Designing a nanobody against a VOC family protein

How does a binder grip a surface where acidic side chains sit beside a nonpolar patch? Carboxylates are costly to take out of water without a polar partner, while nonpolar groups favor burial. A site on a VOC family protein from Bacteroidota poses this problem to a 115-residue nanobody.

Target sequence: MQTNSNKNNTTRFAPMLYLKNVADGIEFYKEAFNAKEIRRFSNDDGSVHVAEMTIENAMFHIHEEGSTTSKLSPATLGGTTTVLGIFVEDPDALMSKAIAAGATEISPMQDFDYGYRQGDIKDPFGHNWTFQKSI

Starting nanobody: QVQLQESGGGLVQPGGSLRLSCAASGSISGASFLGWYRQPPGKQREWVATIFRSGYLTYADSVKGRFAISRDNAKNTVYLQMNDLKPEDTAVYYCNAWQSGRSSWGQGTQVTVSS

Predicted structure:
């Protein structure tokens, strides 16, 4: 792994993933993707409204679904229009762990001519992920 | 640490049904999520279904509409109702529980779907 701390803090991308139940998401991503929960914000009834998560140093948010189409989970929509590509130190190990925990393999981990090693999964909530590294 | 034991496997004809049970030696309410997996002959173990703490259910595409996962917390038992069974459902079925980065697995129960 190569890091440059001064360059890592300028521009960041943090996708928002809609789920039917954020607490379920926190538990799954921690167990299956080695994610860490940074913080959560709860509703008055104790359900989780949104959580900030990281995989290694990459942040994403998981949010309870809303009533408008742009805020529906894949389970409600019947699909999604995005794939979340994440560069991680060991994508083979992470993909294997995710599959063992209930993710579905979409494409096997393999090397590509454009210089990446990539594998694709769909998580149990219907979000699509590419685990990858530069080669 | 939860100990798990599956039962209810057996030989069934195509189109038939089976209900698998997974008895836990401790409370299953502490698990982050519970699941069923299967290992077909000569193949790697594959995921079948998950039940989350909230009660949310997810299924592999190959079993959607035919299988139903459930649990009974009072009995510390997880179930897999399998309907419209097909020869490709032949496998050893395992239940598991996921908690704090560790998984607990049962010993497995054989399901054979054969004419």
């Amino acid at each position: 792994m190569q890091t440059n701390s001064n360059k890592n803090n300028t521009t960041r991308f943090a996708p928002m993933l809609y789920l039917k139940n954020v607490a379920d998401g926190i538990e799954f991503y921690k167990e299956a993707f080695n994610a860490k929960e940074i913080r959560r914000f709860s509703n008055d009834d104790g359900s989780v409204h949104v959580a900030e998560m990281t995989i290694e140093n990459a942040m994403f948010h998981i949010h309870e679904e809303g009533s408008t189409t742009s805020k529906l989970s894949p389970a409600t929509l019947g699909g999604t229009t995005t794939v979340l590509g994440i560069f991680v130190e060991d994508p083979d190990a992470l993909m294997s762990k995710a599959i063992a925990a209930g993710a579905t393999e979409i494409s096997p981990m393999q090397d590509f001519d454009y210089g990446y090693r990539q594998g694709d999964i769909k998580d149990p909530f219907g979000h699509n992920w590419t685990f990858q590294k530069s080669i | 640490q939860v100990q798990l034991q599956e039962s209810g496997g057996g030989l069934v004809q195509p189109g038939g049904s089976l209900r698998l049970s997974c008895a836990a030696s401790g409370s299953i309410s502490g698990a982050s999520f519970l699941g069923w997996y299967r290992q077909p002959p000569g193949k790697q173990r594959e995921w079948v279904a998950t039940i989350f703490r909230s009660g949310y259910l997810t299924y592999a595409d190959s079993v959607k509409g035919r299988f139903a996962i459930s649990r009974d917390n009072a009995k510390n038992t997880v179930y897999l109702q399998m309907n419209d069974l097909k020869p490709e459902d032949t496998a050893v079925y395992y239940c598991n529980a996921w908690q704090s980065g560790r998984s607990s697995w049962g010993q497995g129960t054989q399901v054979t779907v054969s004419s």

Every structure and every effect on binding here is computed, not measured. Numbering runs sequentially along each chain and follows no antibody scheme.

The target's helices present the acids D24, E27 and E31 alongside nonpolar F28, A100 and A101, and its loops add G102, P124 and F125. Below, residues belong to the binder unless marked as the target's. Each variant is made from, and compared with, the incumbent, the best design so far.

1. Problem: Is the F52L, S54T, G101L variant worth synthesizing for tighter binding? Solution: No, it is predicted to bind far worse. In the incumbent's CDR2, F52 rests against target D24, F28 and F125, and S54 hydrogen-bonds to that aspartate. In CDR3, the G101 backbone bonds to target E31. The variant has no reliable placement, so contacts cannot show which swap is responsible.

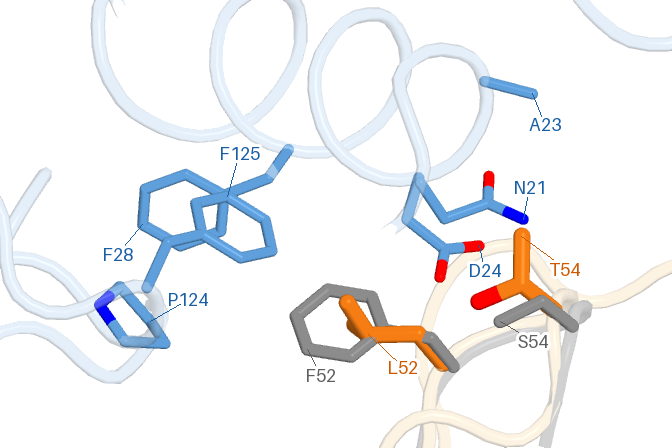
F52L and S54T overlaid on the earlier pose near target D24, F28 and F125, with old side chains gray, new ones orange and target residues blue. Dashes in these pictures mark polar contacts in a single prediction; the text goes by what most predictions agree on, which may be fewer bonds.

2. Problem: Should L57T with S100G enhance or reduce affinity? Solution: The pair is expected to enhance it, and becomes the incumbent. Position 57 in CDR2 has no stable target contact either way, and position 100 in CDR3 keeps its backbone hydrogen bond to target E31. Framework D61 loses its salt bridge to target K122. The contacts do not explain the gain.

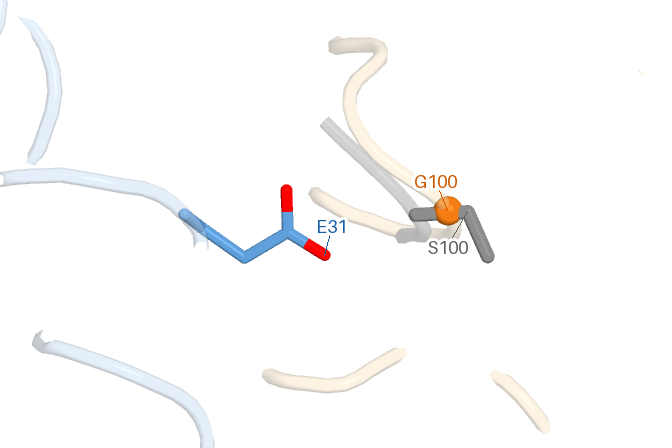
S100G beside target E31.

3. Problem: Should the R53F, Q99Y variant bind worse than the incumbent? Solution: Yes, far worse, by prediction. R53 in CDR2 forms a salt bridge with target E27, while Q99 in CDR3 only grazes target E31. The variant settles into no dependable pose. Losing the charge pair is a plausible cause, though neither swap is tested alone.

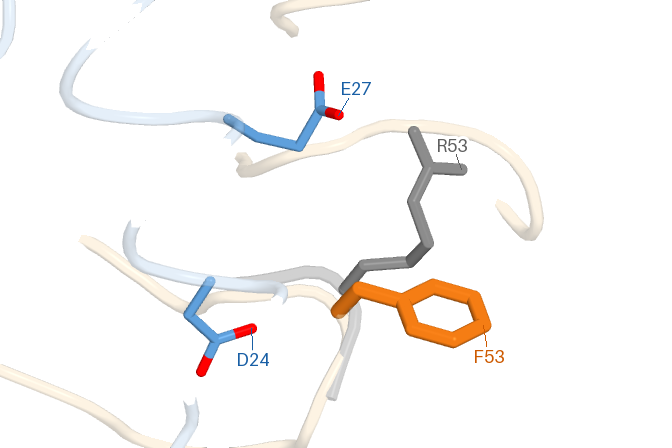
R53F near target D24 and E27.

4. Problem: Is the R53N, W98Y variant at least as good as the incumbent? Solution: No, its predicted binding falls far short. The short, neutral N53 loses hold of target E27. In CDR3, W98 covers target A100 and A101, whereas Y98 lies against target E31. Backbone hydrogen bonds from S54 and G100 also vanish, suggesting that the disturbance spreads.

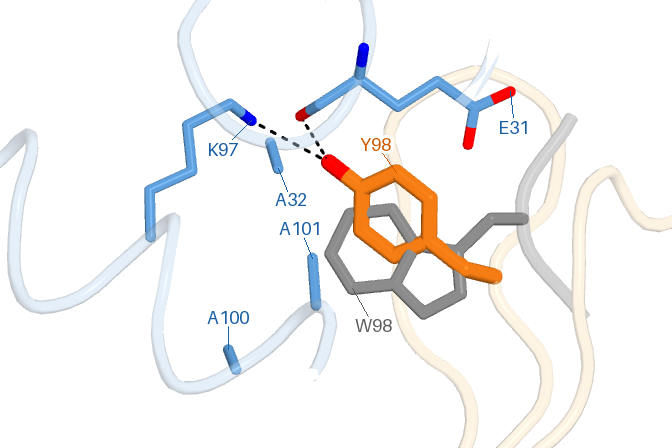
W98Y near target E31, A100 and A101.

5. Problem: Does T50F reduce affinity? Solution: Yes, predicted affinity decreases. T50 in CDR2 just brushes target A101, while the phenyl ring reaches target F28, A101, G102 and P124. The D61 salt bridge returns, but F33 loses target A101, F52 loses target F28, and S32 loses a hydrogen bond to target E31. The added bulk may displace neighbors that already fit well.

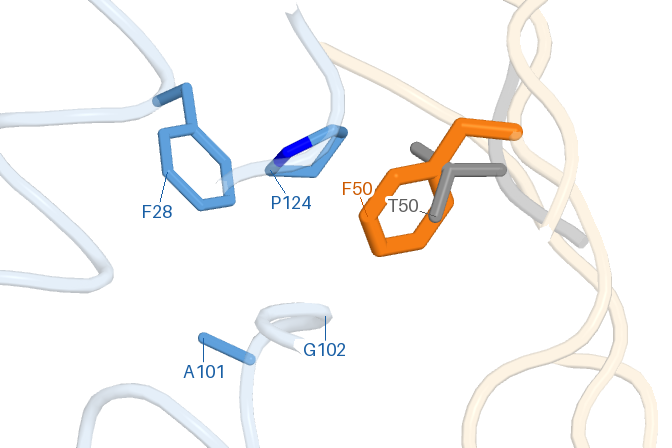
T50F among target F28, A101, G102 and P124.

6. Problem: Is S54R worth making if the goal is a tighter grip? Solution: No, modelled binding is far worse. S54 bonds to target D24 through both backbone and hydroxyl. Arginine keeps the backbone bond and lies along target N21, A23 and D24 without forming a salt bridge. A small, well-placed donor apparently serves this carboxylate better than a long cation.

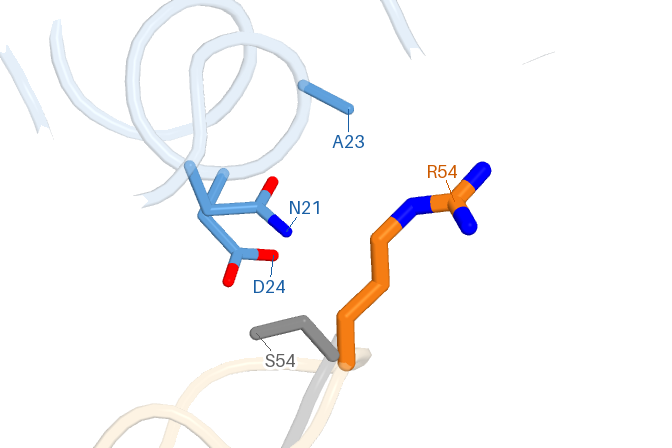
S54R beside target N21, A23 and D24.

7. Problem: Is Y56Q expected to enhance or reduce affinity? Solution: It is expected to enhance it, and is carried forward. Y56 in CDR2 leans on target K20 and F125. Glutamine instead hydrogen-bonds to target D24, and framework W47 gains contact with target P124. Another donor for the carboxylate seems worth more here than the ring's packing.

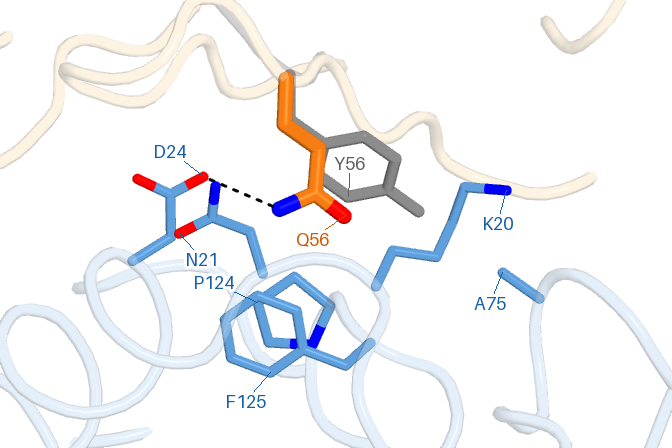
Y56Q near target K20, D24 and F125.

8. Problem: Should the F52H, R53T, S54A variant bind more weakly than the incumbent? Solution: Yes, it is predicted to be far weaker. These swaps remove the phenyl ring on target F28 and F125, the charge facing target E27 and the hydroxyl bonded to target D24. No trustworthy pose emerges, and the three losses cannot be separated.

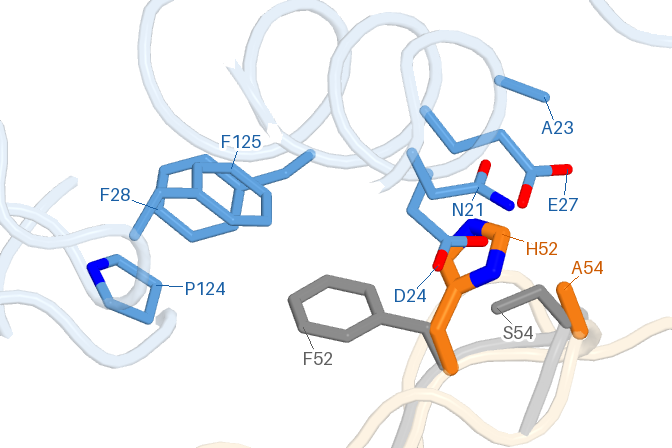
F52H and S54A overlaid on the earlier pose near target D24, F28 and F125.

9. Problem: We need to match the incumbent, so does F33M clear that bar? Solution: No, computed binding falls far short. F33 in CDR1 touches target F28, E31 and A101, and methionine keeps only the first two. F52 also loses target F28, while S32 and S54 each lose a hydrogen bond. In this sequence background, the flexible chain may brace its neighbors less well than the ring.

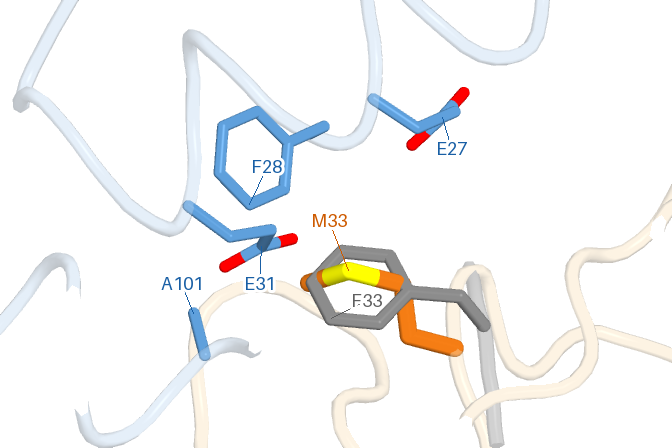
F33M near target F28, E31 and A101.

10. Problem: Does G30S with F33M lower affinity? Solution: Yes, predicted affinity drops sharply. Position 30 in CDR1 makes no lasting target contact as either residue, and M33 again misses target A101. The same S32 and S54 bonds disappear, and W98 loses target A100. Adding serine does not rescue the methionine.

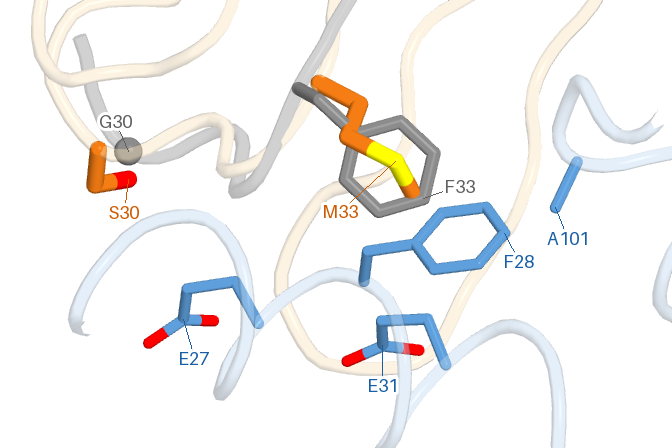
F33M and G30S with target F28, E31 and A101.

11. Problem: Does the R53G, W98R, Q99I variant merit synthesis as a tighter binder? Solution: No, it is expected to bind far worse. R98 forms salt bridges with target E27 and E31 but gives up tryptophan's contacts with target K97, A100 and A101. G53 loses the original bridge, I99 has no stable contact, and framework Y37 loses its bond to the target G102 backbone. The new charge pairs seem unable to repay these losses.

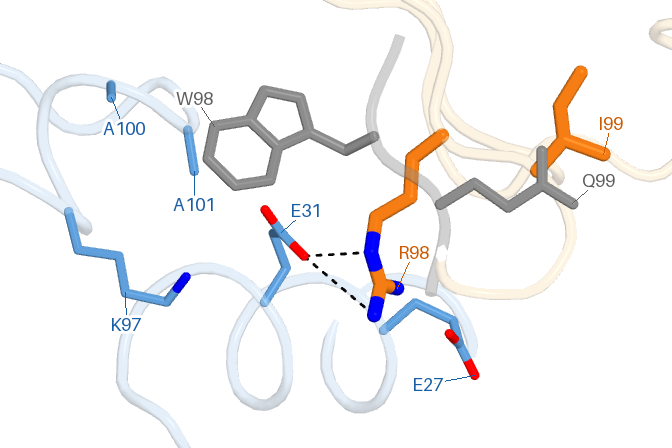
W98R and Q99I near target E27, E31, A100 and A101.

12. Problem: Are S32K, F52I and R53Y together enhancing or reducing? Solution: They are expected to reduce affinity greatly. In the incumbent, S32 of CDR1 touches target E27 and bonds to target E31. Lysine might seem suited to those acids, but the F52 ring and R53 charge leave at the same time, and the variant cannot be placed with confidence.

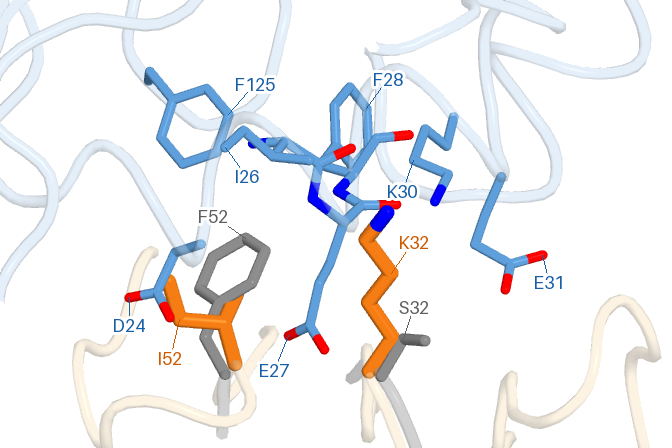
F52I and S32K overlaid on the earlier pose near target E27, F28 and E31.

13. Problem: Should the G30S, F33M, T57L variant bind worse than the incumbent? Solution: No, it is predicted to bind better, and all three swaps are kept. M33 rests on target F28 and E31, and F52 gains target P124, although S32, W98 and G100 each lose a contact. Only T57L separates this from variant 10, so leucine makes the difference in this background. Neither L57 nor S30 steadily touches the target, so the effect is presumably indirect, perhaps through loop shape.

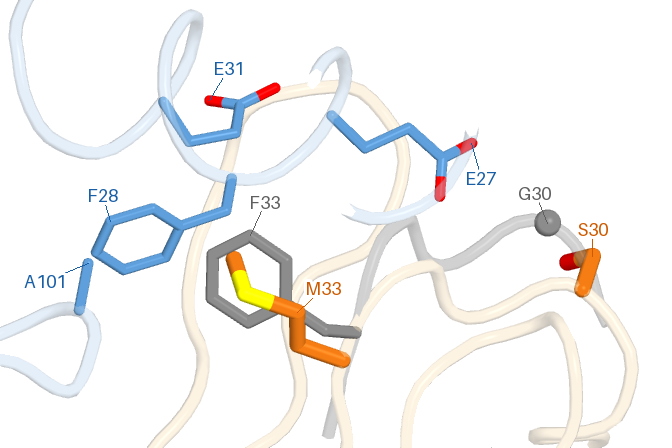
F33M and G30S near target E27, F28 and E31.

14. Problem: Does the Q99I, G101D variant at least equal the incumbent? Solution: Yes, it surpasses it in predicted binding and takes its place. Position 99 has no steady contact before or after. G101 only skims target E31, and aspartate puts a negative charge near that acid, which would ordinarily repel. The contacts leave this gain unexplained.

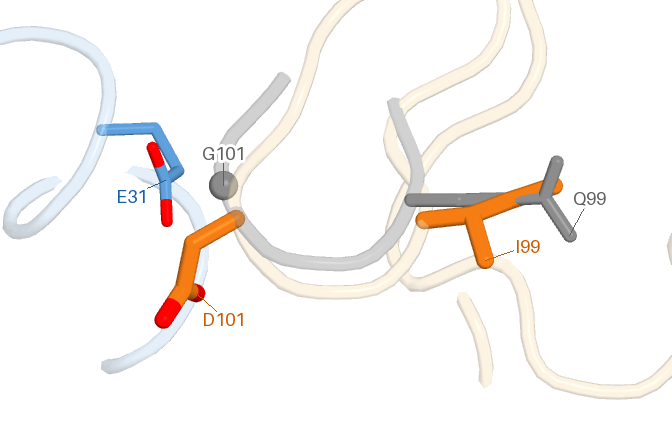
G101D and Q99I with target E31.

15. Problem: Does F52D with T58V reduce affinity? Solution: Yes, computed affinity falls steeply, with no reliable pose. Aspartate replaces a ring touching target D24, F28, P124 and F125, and valine removes the hydroxyl of T58, a CDR2 residue against target P124. A carboxylate between an acid and nonpolar groups is the likelier culprit, though that is an inference.

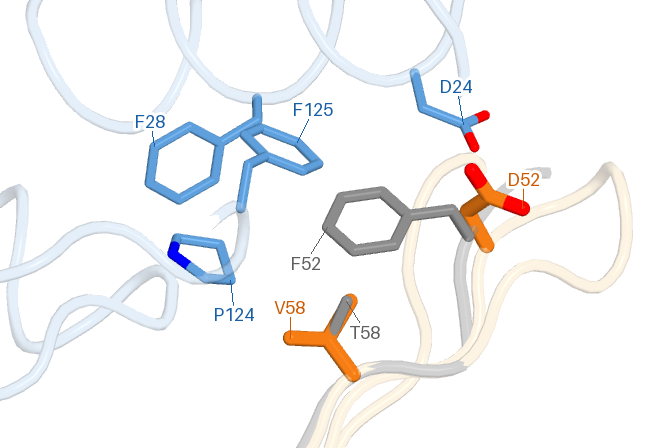
F52D and T58V overlaid on the earlier pose near target D24, F28, P124 and F125.

16. Problem: Is the S32D, F52I, R53K variant worth synthesizing for stronger binding? Solution: No, it is predicted to bind far worse, and in a different pose. Position 32 moves from target E27 to target K97, and I52 lands on target E31, K97, A100 and A101. K53 has no stable partner, so keeping a positive charge does not save the salt bridge in this combination.

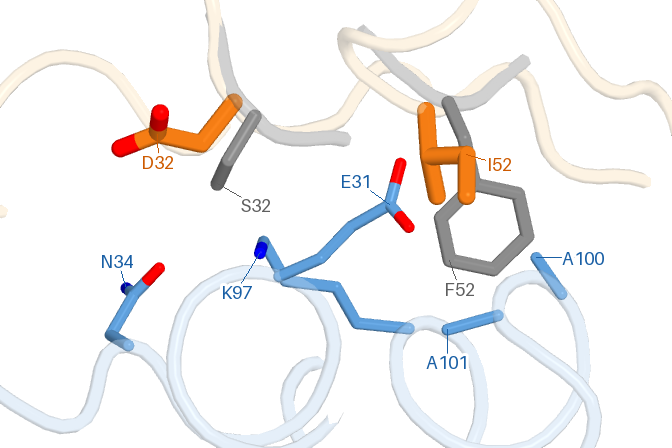
F52I and S32D near target E31, K97 and A100, with the old binder overlaid on the new pose.

17. Problem: Should S32Y with R53W raise or lower affinity? Solution: The pair is expected to lower it greatly. Both original residues touch target E27, and two bulky, neutral rings cannot replace the salt bridge. Crowding may contribute too, but there is no dependable pose to inspect.

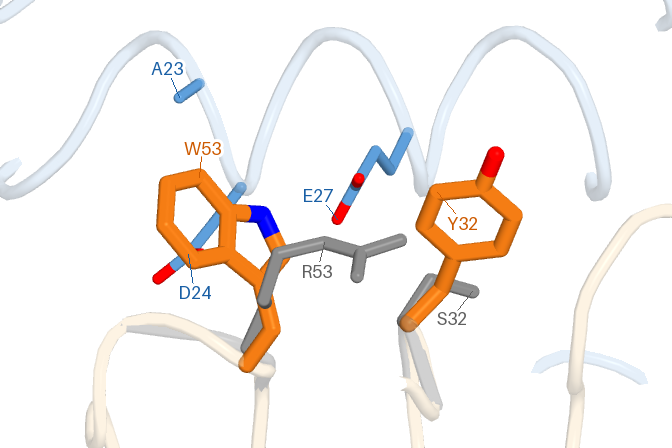
S32Y and R53W overlaid on the earlier pose near target D24 and E27.

18. Problem: Should the M33H, F52R variant bind less well than the incumbent? Solution: Yes, modelled binding is far worse, and the placement is uncertain. M33 and F52 both cover target F28. Polar replacements probably suit that ring poorly, even with acids nearby.

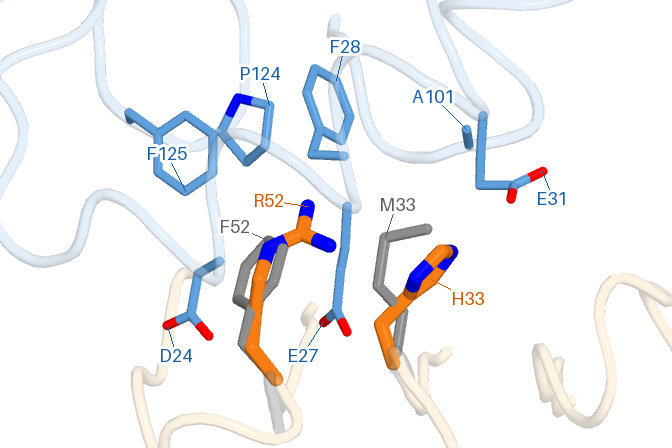
F52R and M33H overlaid on the earlier pose near target D24, F28, E31 and F125.

The best design is variant 14, which is predicted to bind far better than the start and has a confidently modelled interface. It carries G30S, F33M, Y56Q, Q99I, S100G and G101D, with position 57 back at leucine.

Final sequence: QVQLQESGGGLVQPGGSLRLSCAASGSISSASMLGWYRQPPGKQREWVATIFRSGQLTYADSVKGRFAISRDNAKNTVYLQMNDLKPEDTAVYYCNAWIGDRSSWGQGTQVTVSS

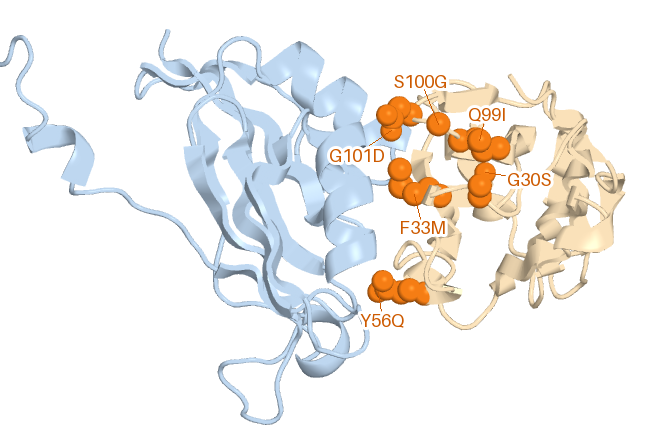
The final complex, with the target pale blue, the binder pale orange and side chains that differ from the start as orange spheres.

The predictions favor a CDR2 that answers both chemistries of this site: aromatic F52 on target F28, P124 and F125, cationic R53 on target E27, and the neutral donors S54 and Q56 on target D24. Single swaps support the choices at 54 and 56. Every variant altering 52 or 53 fares far worse, though always with other swaps present.

Around this core, they favor a nonpolar residue at 33 against target F28, with methionine succeeding only alongside S30 and L57. They also retain W98 over target A101, framework Y37 and W47 around target G102, and D61 paired with target K122. They disfavor bulk at 50, arginine at 54, and trading established packing for extra charge pairs.